# Minibinder edits against a Cytophagales VRR-NUC domain-containing protein

The target is a VRR-NUC domain-containing protein from Cytophagales.

Target sequence: MKATLLLENKWNELKRQQRPTIPSHAIPRTKFSDCTANGLGKCLKTFSIVEQFQCERISTEGRVIDSRKTVQDCLGHRKVIGSIKRIPTSGMKGSADYSLTINGRSIKVEIKIGKDRQSQAQKEYQRQVEAAGGIYLIISSFQQFYDWYQQQKGVLA

Starting binder: QNIDSDLKEFIGDVDVSILDSNGKSVPFAYLPGYNSVTRILYDIVEDPDDYPDNEDYTIRIYSKSDKVLEILMRKIKDEFFFEYDLDN

In silico complex, binder last:
Amino acid sequence: MKATLLLENKWNELKRQQRPTIPSHAIPRTKFSDCTANGLGKCLKTFSIVEQFQCERISTEGRVIDSRKTVQDCLGHRKVIGSIKRIPTSGMKGSADYSLTINGRSIKVEIKIGKDRQSQAQKEYQRQVEAAGGIYLIISSFQQFYDWYQQQKGVLA
Amino acid sequence: QNIDSDLKEFIGDVDVSILDSNGKSVPFAYLPGYNSVTRILYDIVEDPDDYPDNEDYTIRIYSKSDKVLEILMRKIKDEFFFEYDLDN
Repeated sequence: MKATLLLENKWNELKRQQRPTIPSHAIPRTKFSDCTANGLGKCLKTFSIVEQFQCERISTEGRVIDSRKTVQDCLGHRKVIGSIKRIPTSGMKGSADYSLTINGRSIKVEIKIGKDRQSQAQKEYQRQVEAAGGIYLIISSFQQFYDWYQQQKGVLA
Repeated sequence: QNIDSDLKEFIGDVDVSILDSNGKSVPFAYLPGYNSVTRILYDIVEDPDDYPDNEDYTIRIYSKSDKVLEILMRKIKDEFFFEYDLDN
């Protein structure tokens, strides 16, 4: 069975178990794709929740401008309307896309889709991670991460 | 003023689904037990490439007591617009 389908089945079962009083057809089924970098990142983050390991996107520390406000409609019902805008931040040059901790081990994951290749800054980042005893992975599919993870579970434990 | 304080039932352990304009689920990963409406919205805003401009989405947040909050969302040029009721 394809790793993305295994993830989908496990995630949607977890959703149903968390809401046992809601009929299963009333909880929308989430589907996963790893065809884009963002899609693969979502697979990885979701898998971290299913498998209960720490996972953090490295460039998630931006600031936001939150302009939501509470208003009252003509019937007196309160609503929130407004916007949230992300302020872009400069990420560290060459950093990986995700940082994981699995059984006490530091793992950095770089996502490369299509013809993307490591930059020189990314190669230097990899060297620093590995010199410090960490693990650096380059993946272009969720299957690649899943297969690595299954092989490493006995070693990392 | 903390907007989430009017929605205390949706703080903590919630389930989240995001639906596109065709009613299909889109992927969204979140940490169980560490959520609020604001936290969920901030997590969405951090991934603007996941949401094409000028497309409507519905965010459904399910409380521990199985209440559902529906939030309407649309992104325009990296700005995410939201609308939802406080008084259900």

All structures and binding outcomes here are model predictions, and none has been measured.

## The binder's helix and strand 4

The first mutant places D15A, Y42F, Y84K and L86F in the starting design, the initial parent, and predicted binding shifts sharply for the worse. No reliable pose emerges. In the parent, Y42 on the helix hydrogen-bonds to target D66, and Y84 on strand 4 to target R68. Losing both tyrosine hydroxyls may contribute, though the changes beside target K15 and R19 (D15A) and target V80 (L86F) could too.

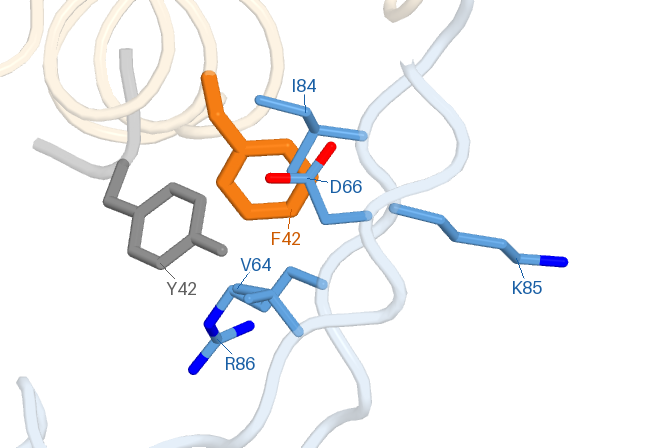
Y42F overlaid on the parent's pose near target V64, D66 and I84, with the old side chain gray, the new one orange and target residues blue. Dashes in these pictures mark polar contacts in a single prediction; the discussion ignores those that don't recur across predictions.

Per the model, E46D, D78S, F82H and D85G together probably impair recognition severely, leaving no dependable pose. Binder E46 and D78 only graze the target, but F82 pairs its backbone with target G82 and rests against target I84. A polar histidine there, plus a flexible glycine replacing D85 beside target K79, could loosen the strand pairing.

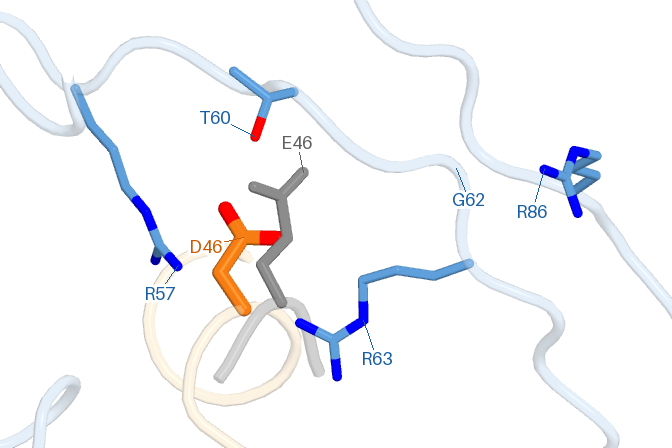
E46D near target R57, T60 and R86.

The predicted outcome for P27W, T38Q, F82H and E83F, relative to the parent, is a large loss. The complex cannot be placed with confidence. The edits crowd a loop beside target F32, alter the threonine that hydrogen-bonds to target R68, and remove binder E83's salt bridge to target K79. F82H recurs, but again in company, so its share is unknown.

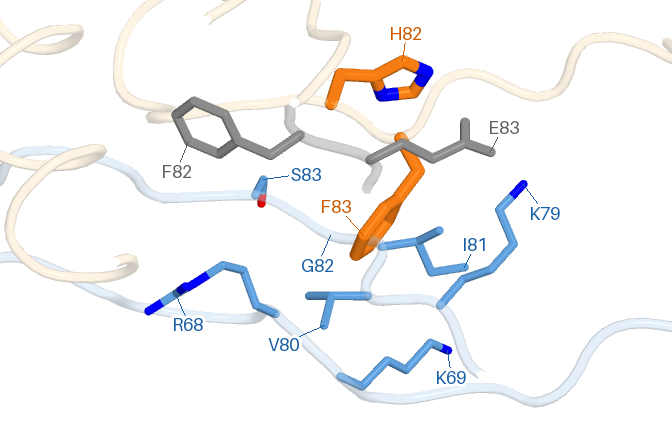
E83F and F82H overlaid on the parent's pose near target K79, I81 and G82.

## Contacts around target R19

Versus the parent, the D15L, D49E mutant is predicted to be the stronger binder. On strand 1, L15 keeps the aspartate's contacts with target K15 and R19 and also reaches target Q18 and I27. Leucine plausibly suits the greasy stems of these long side chains, while binder D13 picks up a salt bridge to target R19. Loop position 49 only brushes target N38 before and after, so L15 is the likelier contributor, although it is not isolated. This mutant becomes the parent.

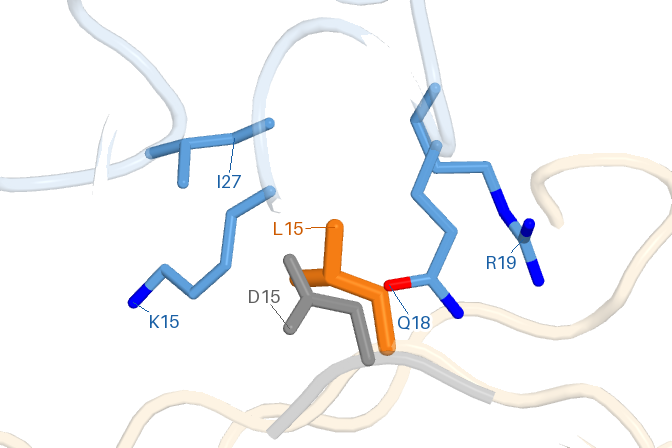
D15L among target K15, Q18, R19 and I27.

Adding Y30Q, D66N and E79D to the parent shifts predicted binding unfavorably. On strand 3, binder D66 has a salt bridge to target R19 and a hydrogen bond to target T21, and neutral asparagine keeps neither. Binder Q30 stays against target W11 but loses the bond to target Q18, and the shorter D79 gives up target S83. These combined polar losses probably explain the decline.

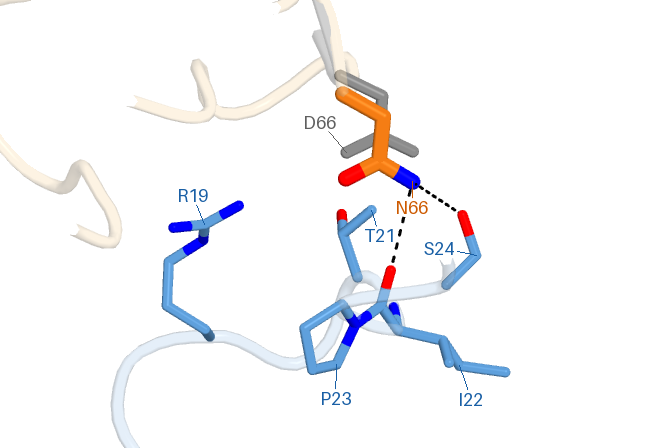
D66N near target R19, T21 and I22, with the old binder overlaid on the new pose.

## The face along target K79 to R86

According to the model, E46R, K64V, E83D and L86Y probably damage recognition badly. Without a trustworthy pose, the cause is conjecture. E46R puts a positive charge near target R86, E83D shortens the acid reaching target K79, and L86Y adds bulk where leucine fits against target T70 and V80. Binder K64 hardly meets the target.

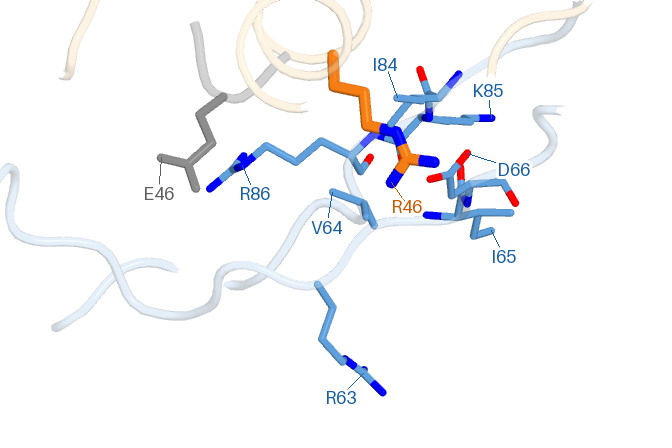
E46R overlaid on the parent's pose near target V64, D66 and R86.

For D6Y, V26L and Y42V, the computed outcome against the parent is a heavy loss, with no settled pose. D6Y removes a loop salt bridge to target R78, while binder V26 is peripheral. Valine at 42 lacks both the ring that covers target V64 and I84 and the hydroxyl for target D66, and it is also a poor helix former.

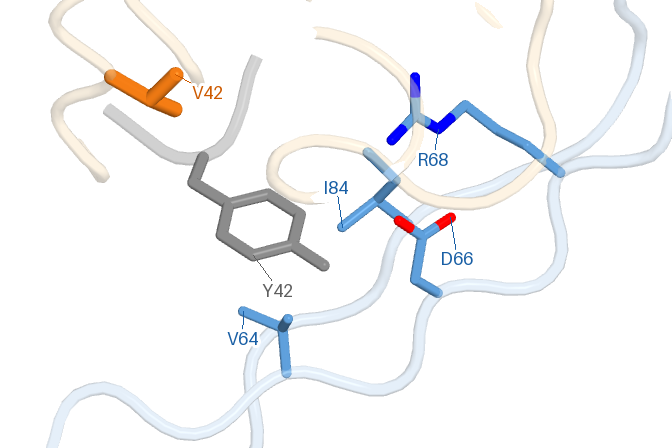
Y42V overlaid on the parent's pose near target V64, D66 and I84.

Next to the parent, the F28W, L41M, E83M mutant is expected to be a far weaker binder. The model finds no convincing pose. M41 puts a more flexible chain where the helix meets target R68 and I84, M83 cannot form the salt bridge to target K79, and W28 enlarges a loop residue at the edge of target W11. Their effects cannot be separated.

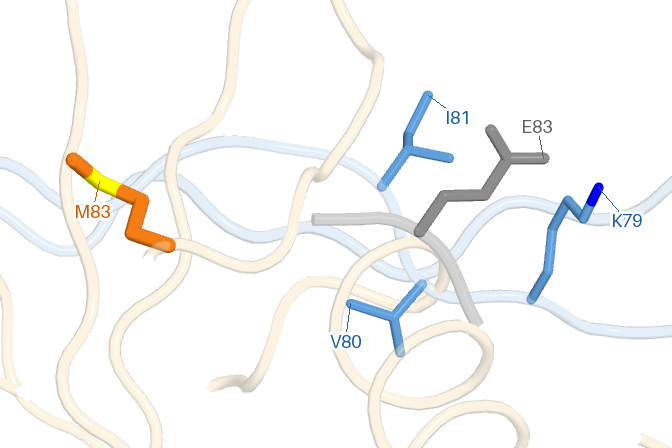
E83M overlaid on the parent's pose beside target K79, V80 and I81.

V45I, F80Y and E83D, placed in the parent, move predicted binding in the unfavorable direction. Binder I45 still touches target I84, and Y80 keeps its backbone pairing with that residue. D83 retains the salt bridge to target K79 but no longer lies against K79 or I81, hinting that side-chain reach matters here beyond charge.

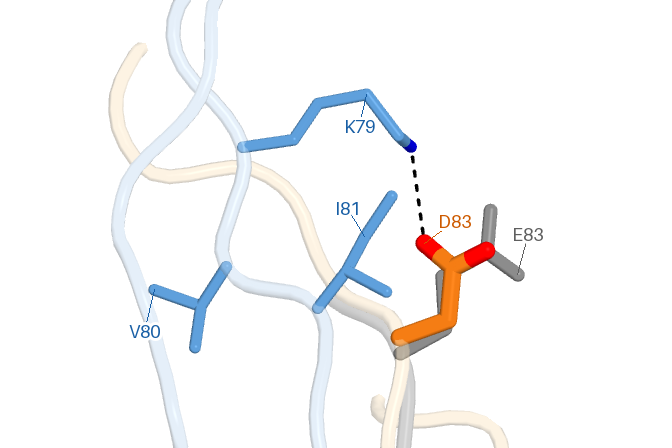
E83D beside target K79, V80 and I81.

Per the model, D13K, L31F, Y62L and Y84L probably impair recognition. Binder positions 13, 62 and 84 keep their backbone hydrogen bonds but lose side-chain interactions. K13 replaces a salt bridge to target R19 with a like charge, L62 gives up target I22 and A26, and L84 cannot hydrogen-bond to target R68. Binder F31 also loses touch with target I49. Backbone bonds alone seem insufficient.

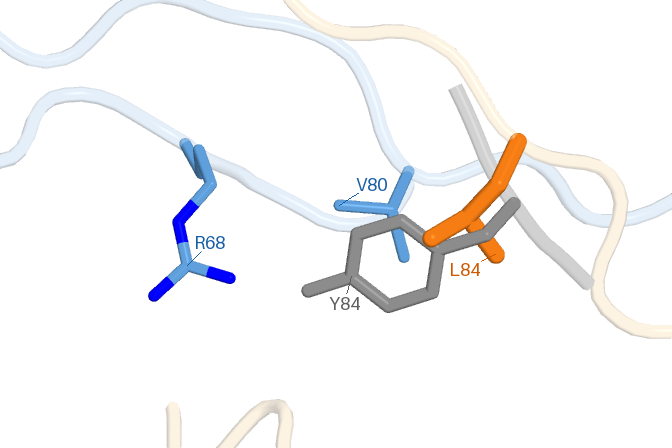
Y84L beside target R68 and V80.

Compared with the parent, the modelled outcome for P32F, T38W and D85W is a large loss. Yet the bulky rings add contacts: F32 with target Q18, W38 with target D66, G82 and I84, and W85 with target D73 and H77. Meanwhile, binder 38 loses its hydrogen bond to target R68, and binder D13 and V14 lose their bonds to target Q18. The extra bulk may lever the binder out of its fit.

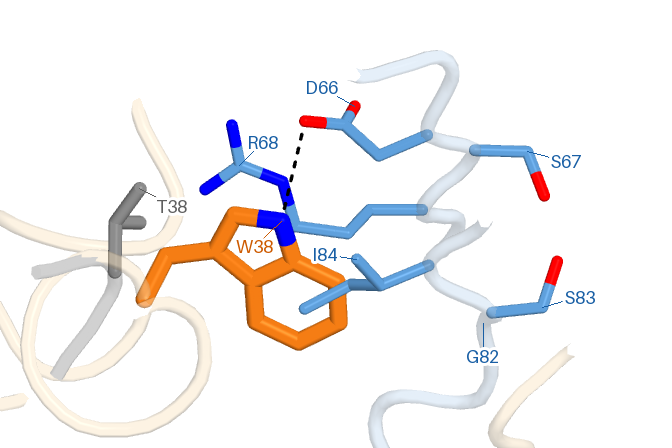
T38W among target D66, R68, G82 and I84.

## The target's P28 loop and basic patch

Versus the parent, the S17V, S25A, D43E, V45A mutant is predicted to bind more strongly. On strand 1, V17 trades a hydrogen bond to target K15 for nonpolar contact with target P28. Nearby, A25 stays against target P28 and T30 despite losing a hydrogen bond. On the helix, the longer E43 gains a salt bridge to target K45, while A45 withdraws from target I84. The proline contact and new charge pair may outweigh these losses. All four edits pass into the new parent.

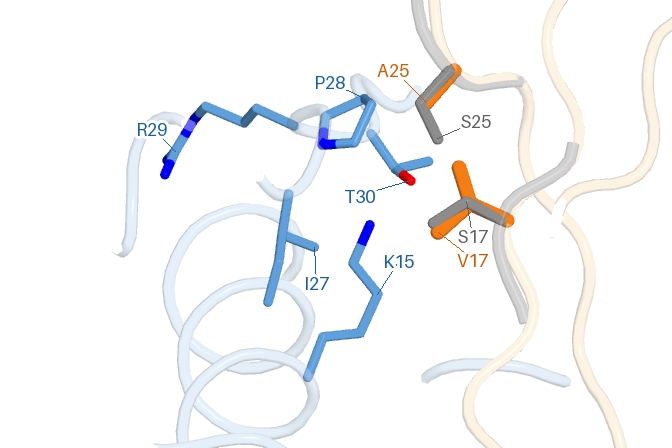
S25A and S17V near target K15, P28 and T30.

Introducing E49H, D50H and D85N into the parent shifts computed binding strongly for the worse. The loop histidines still touch target R57 and K42, respectively, but the salt bridges to both are gone. Binder E46 and D47 also lose theirs, to target R86, K42 and R57. N85 remains marginal, as the aspartate was. This basic patch appears to need negative charge as well as contact.

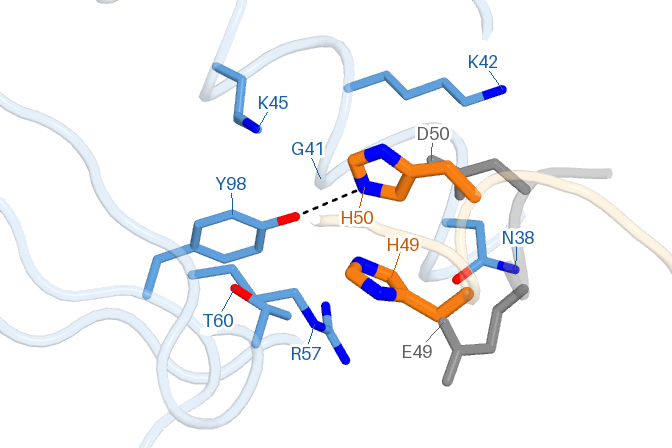
D50H and E49H near target N38, K42 and R57.

The model suggests that E46D, K77G and E83Y probably enhance recognition. On the helix, D46 keeps the salt bridge to target R86 and adds contact with target T60. Y83 lies against target K79 and I81, and binder D85 takes over the salt bridge to K79. Loop position 77 has no stable contact either way. E46D's earlier loss may therefore reflect its companions or the different parent. All three edits are carried forward.

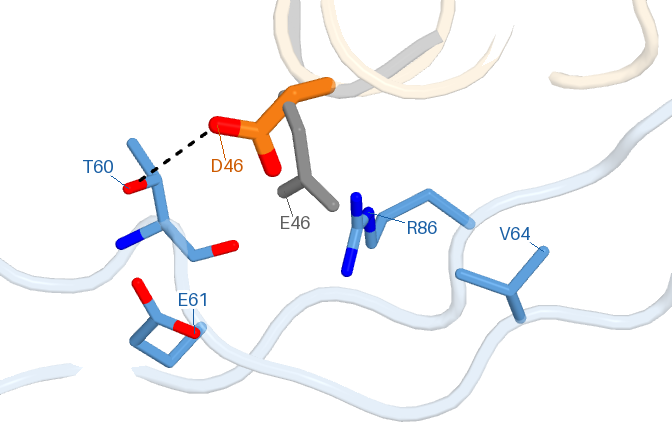
E46D near target T60 and R86.

With the parent as the reference, the predicted result for P27L, A29S, L31R and L41R is a steep loss. No credible pose forms. R41 would bring positive charge to the spot where leucine meets target R68 and I84. P27L removes a rigid loop residue nestled against target T30, F32 and K42. The neighboring edits make the loop more polar near target K45 and I49.

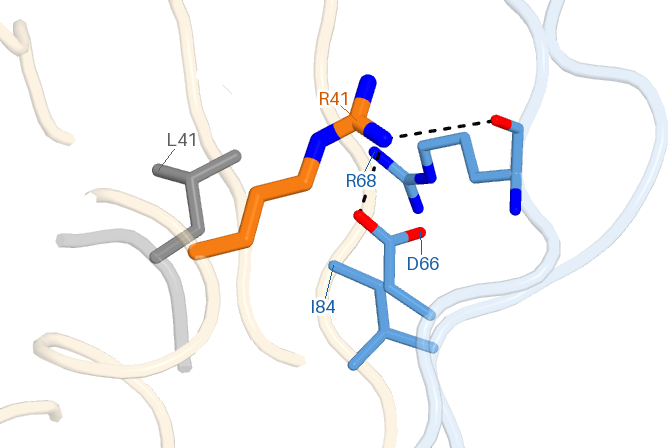
L41R overlaid on the parent's pose near target D66, R68 and I84.

## The interface as a whole

The best design carries D15L, S17V, S25A, D43E, V45A, E46D, D49E, K77G and E83Y. It is predicted to bind far better than the start, with a confidently modelled interface.

Final binder: QNIDSDLKEFIGDVLVVILDSNGKAVPFAYLPGYNSVTRILYEIADDPEDYPDNEDYTIRIYSKSDKVLEILMRKIGDEFFFYYDLDN

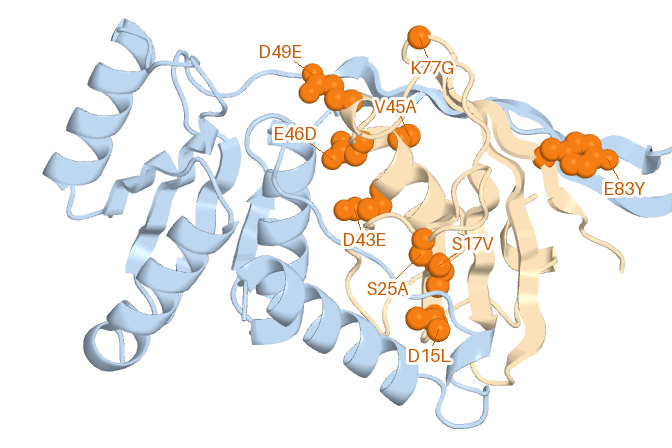
The final complex, with the target pale blue, the binder pale orange and side chains that differ from the start as orange spheres.

Since edits always come in groups, preferences at single positions remain inferences. The predictions favor a binder strand whose backbone, at 80, 82, 84 and 86, pairs with target I84, G82, V80 and R78. Around it, they favor keeping F82 and L41 against target I84, Y42 bonded to target D66, and T38 and Y84 bonded to target R68. Position 83 seems to suit a side chain large enough to reach target I81, with an acid at 83 or 85 for target K79.

Elsewhere, the predictions favor nonpolar residues at binder 15, 17, 25 and 27, along target I27 to F32, and Y62 against target I22. They favor acids at binder 43, 46, 47, 49 and 50, facing target K42, K45, R57 and R86, with others at 13 and 66 near target R19 and at 6 and 87 near target R78. They argue against neutralizing the acidic loop, placing arginine or lysine opposite the target's basic residues, stripping the bonding tyrosines, and adding large rings merely to make more contact.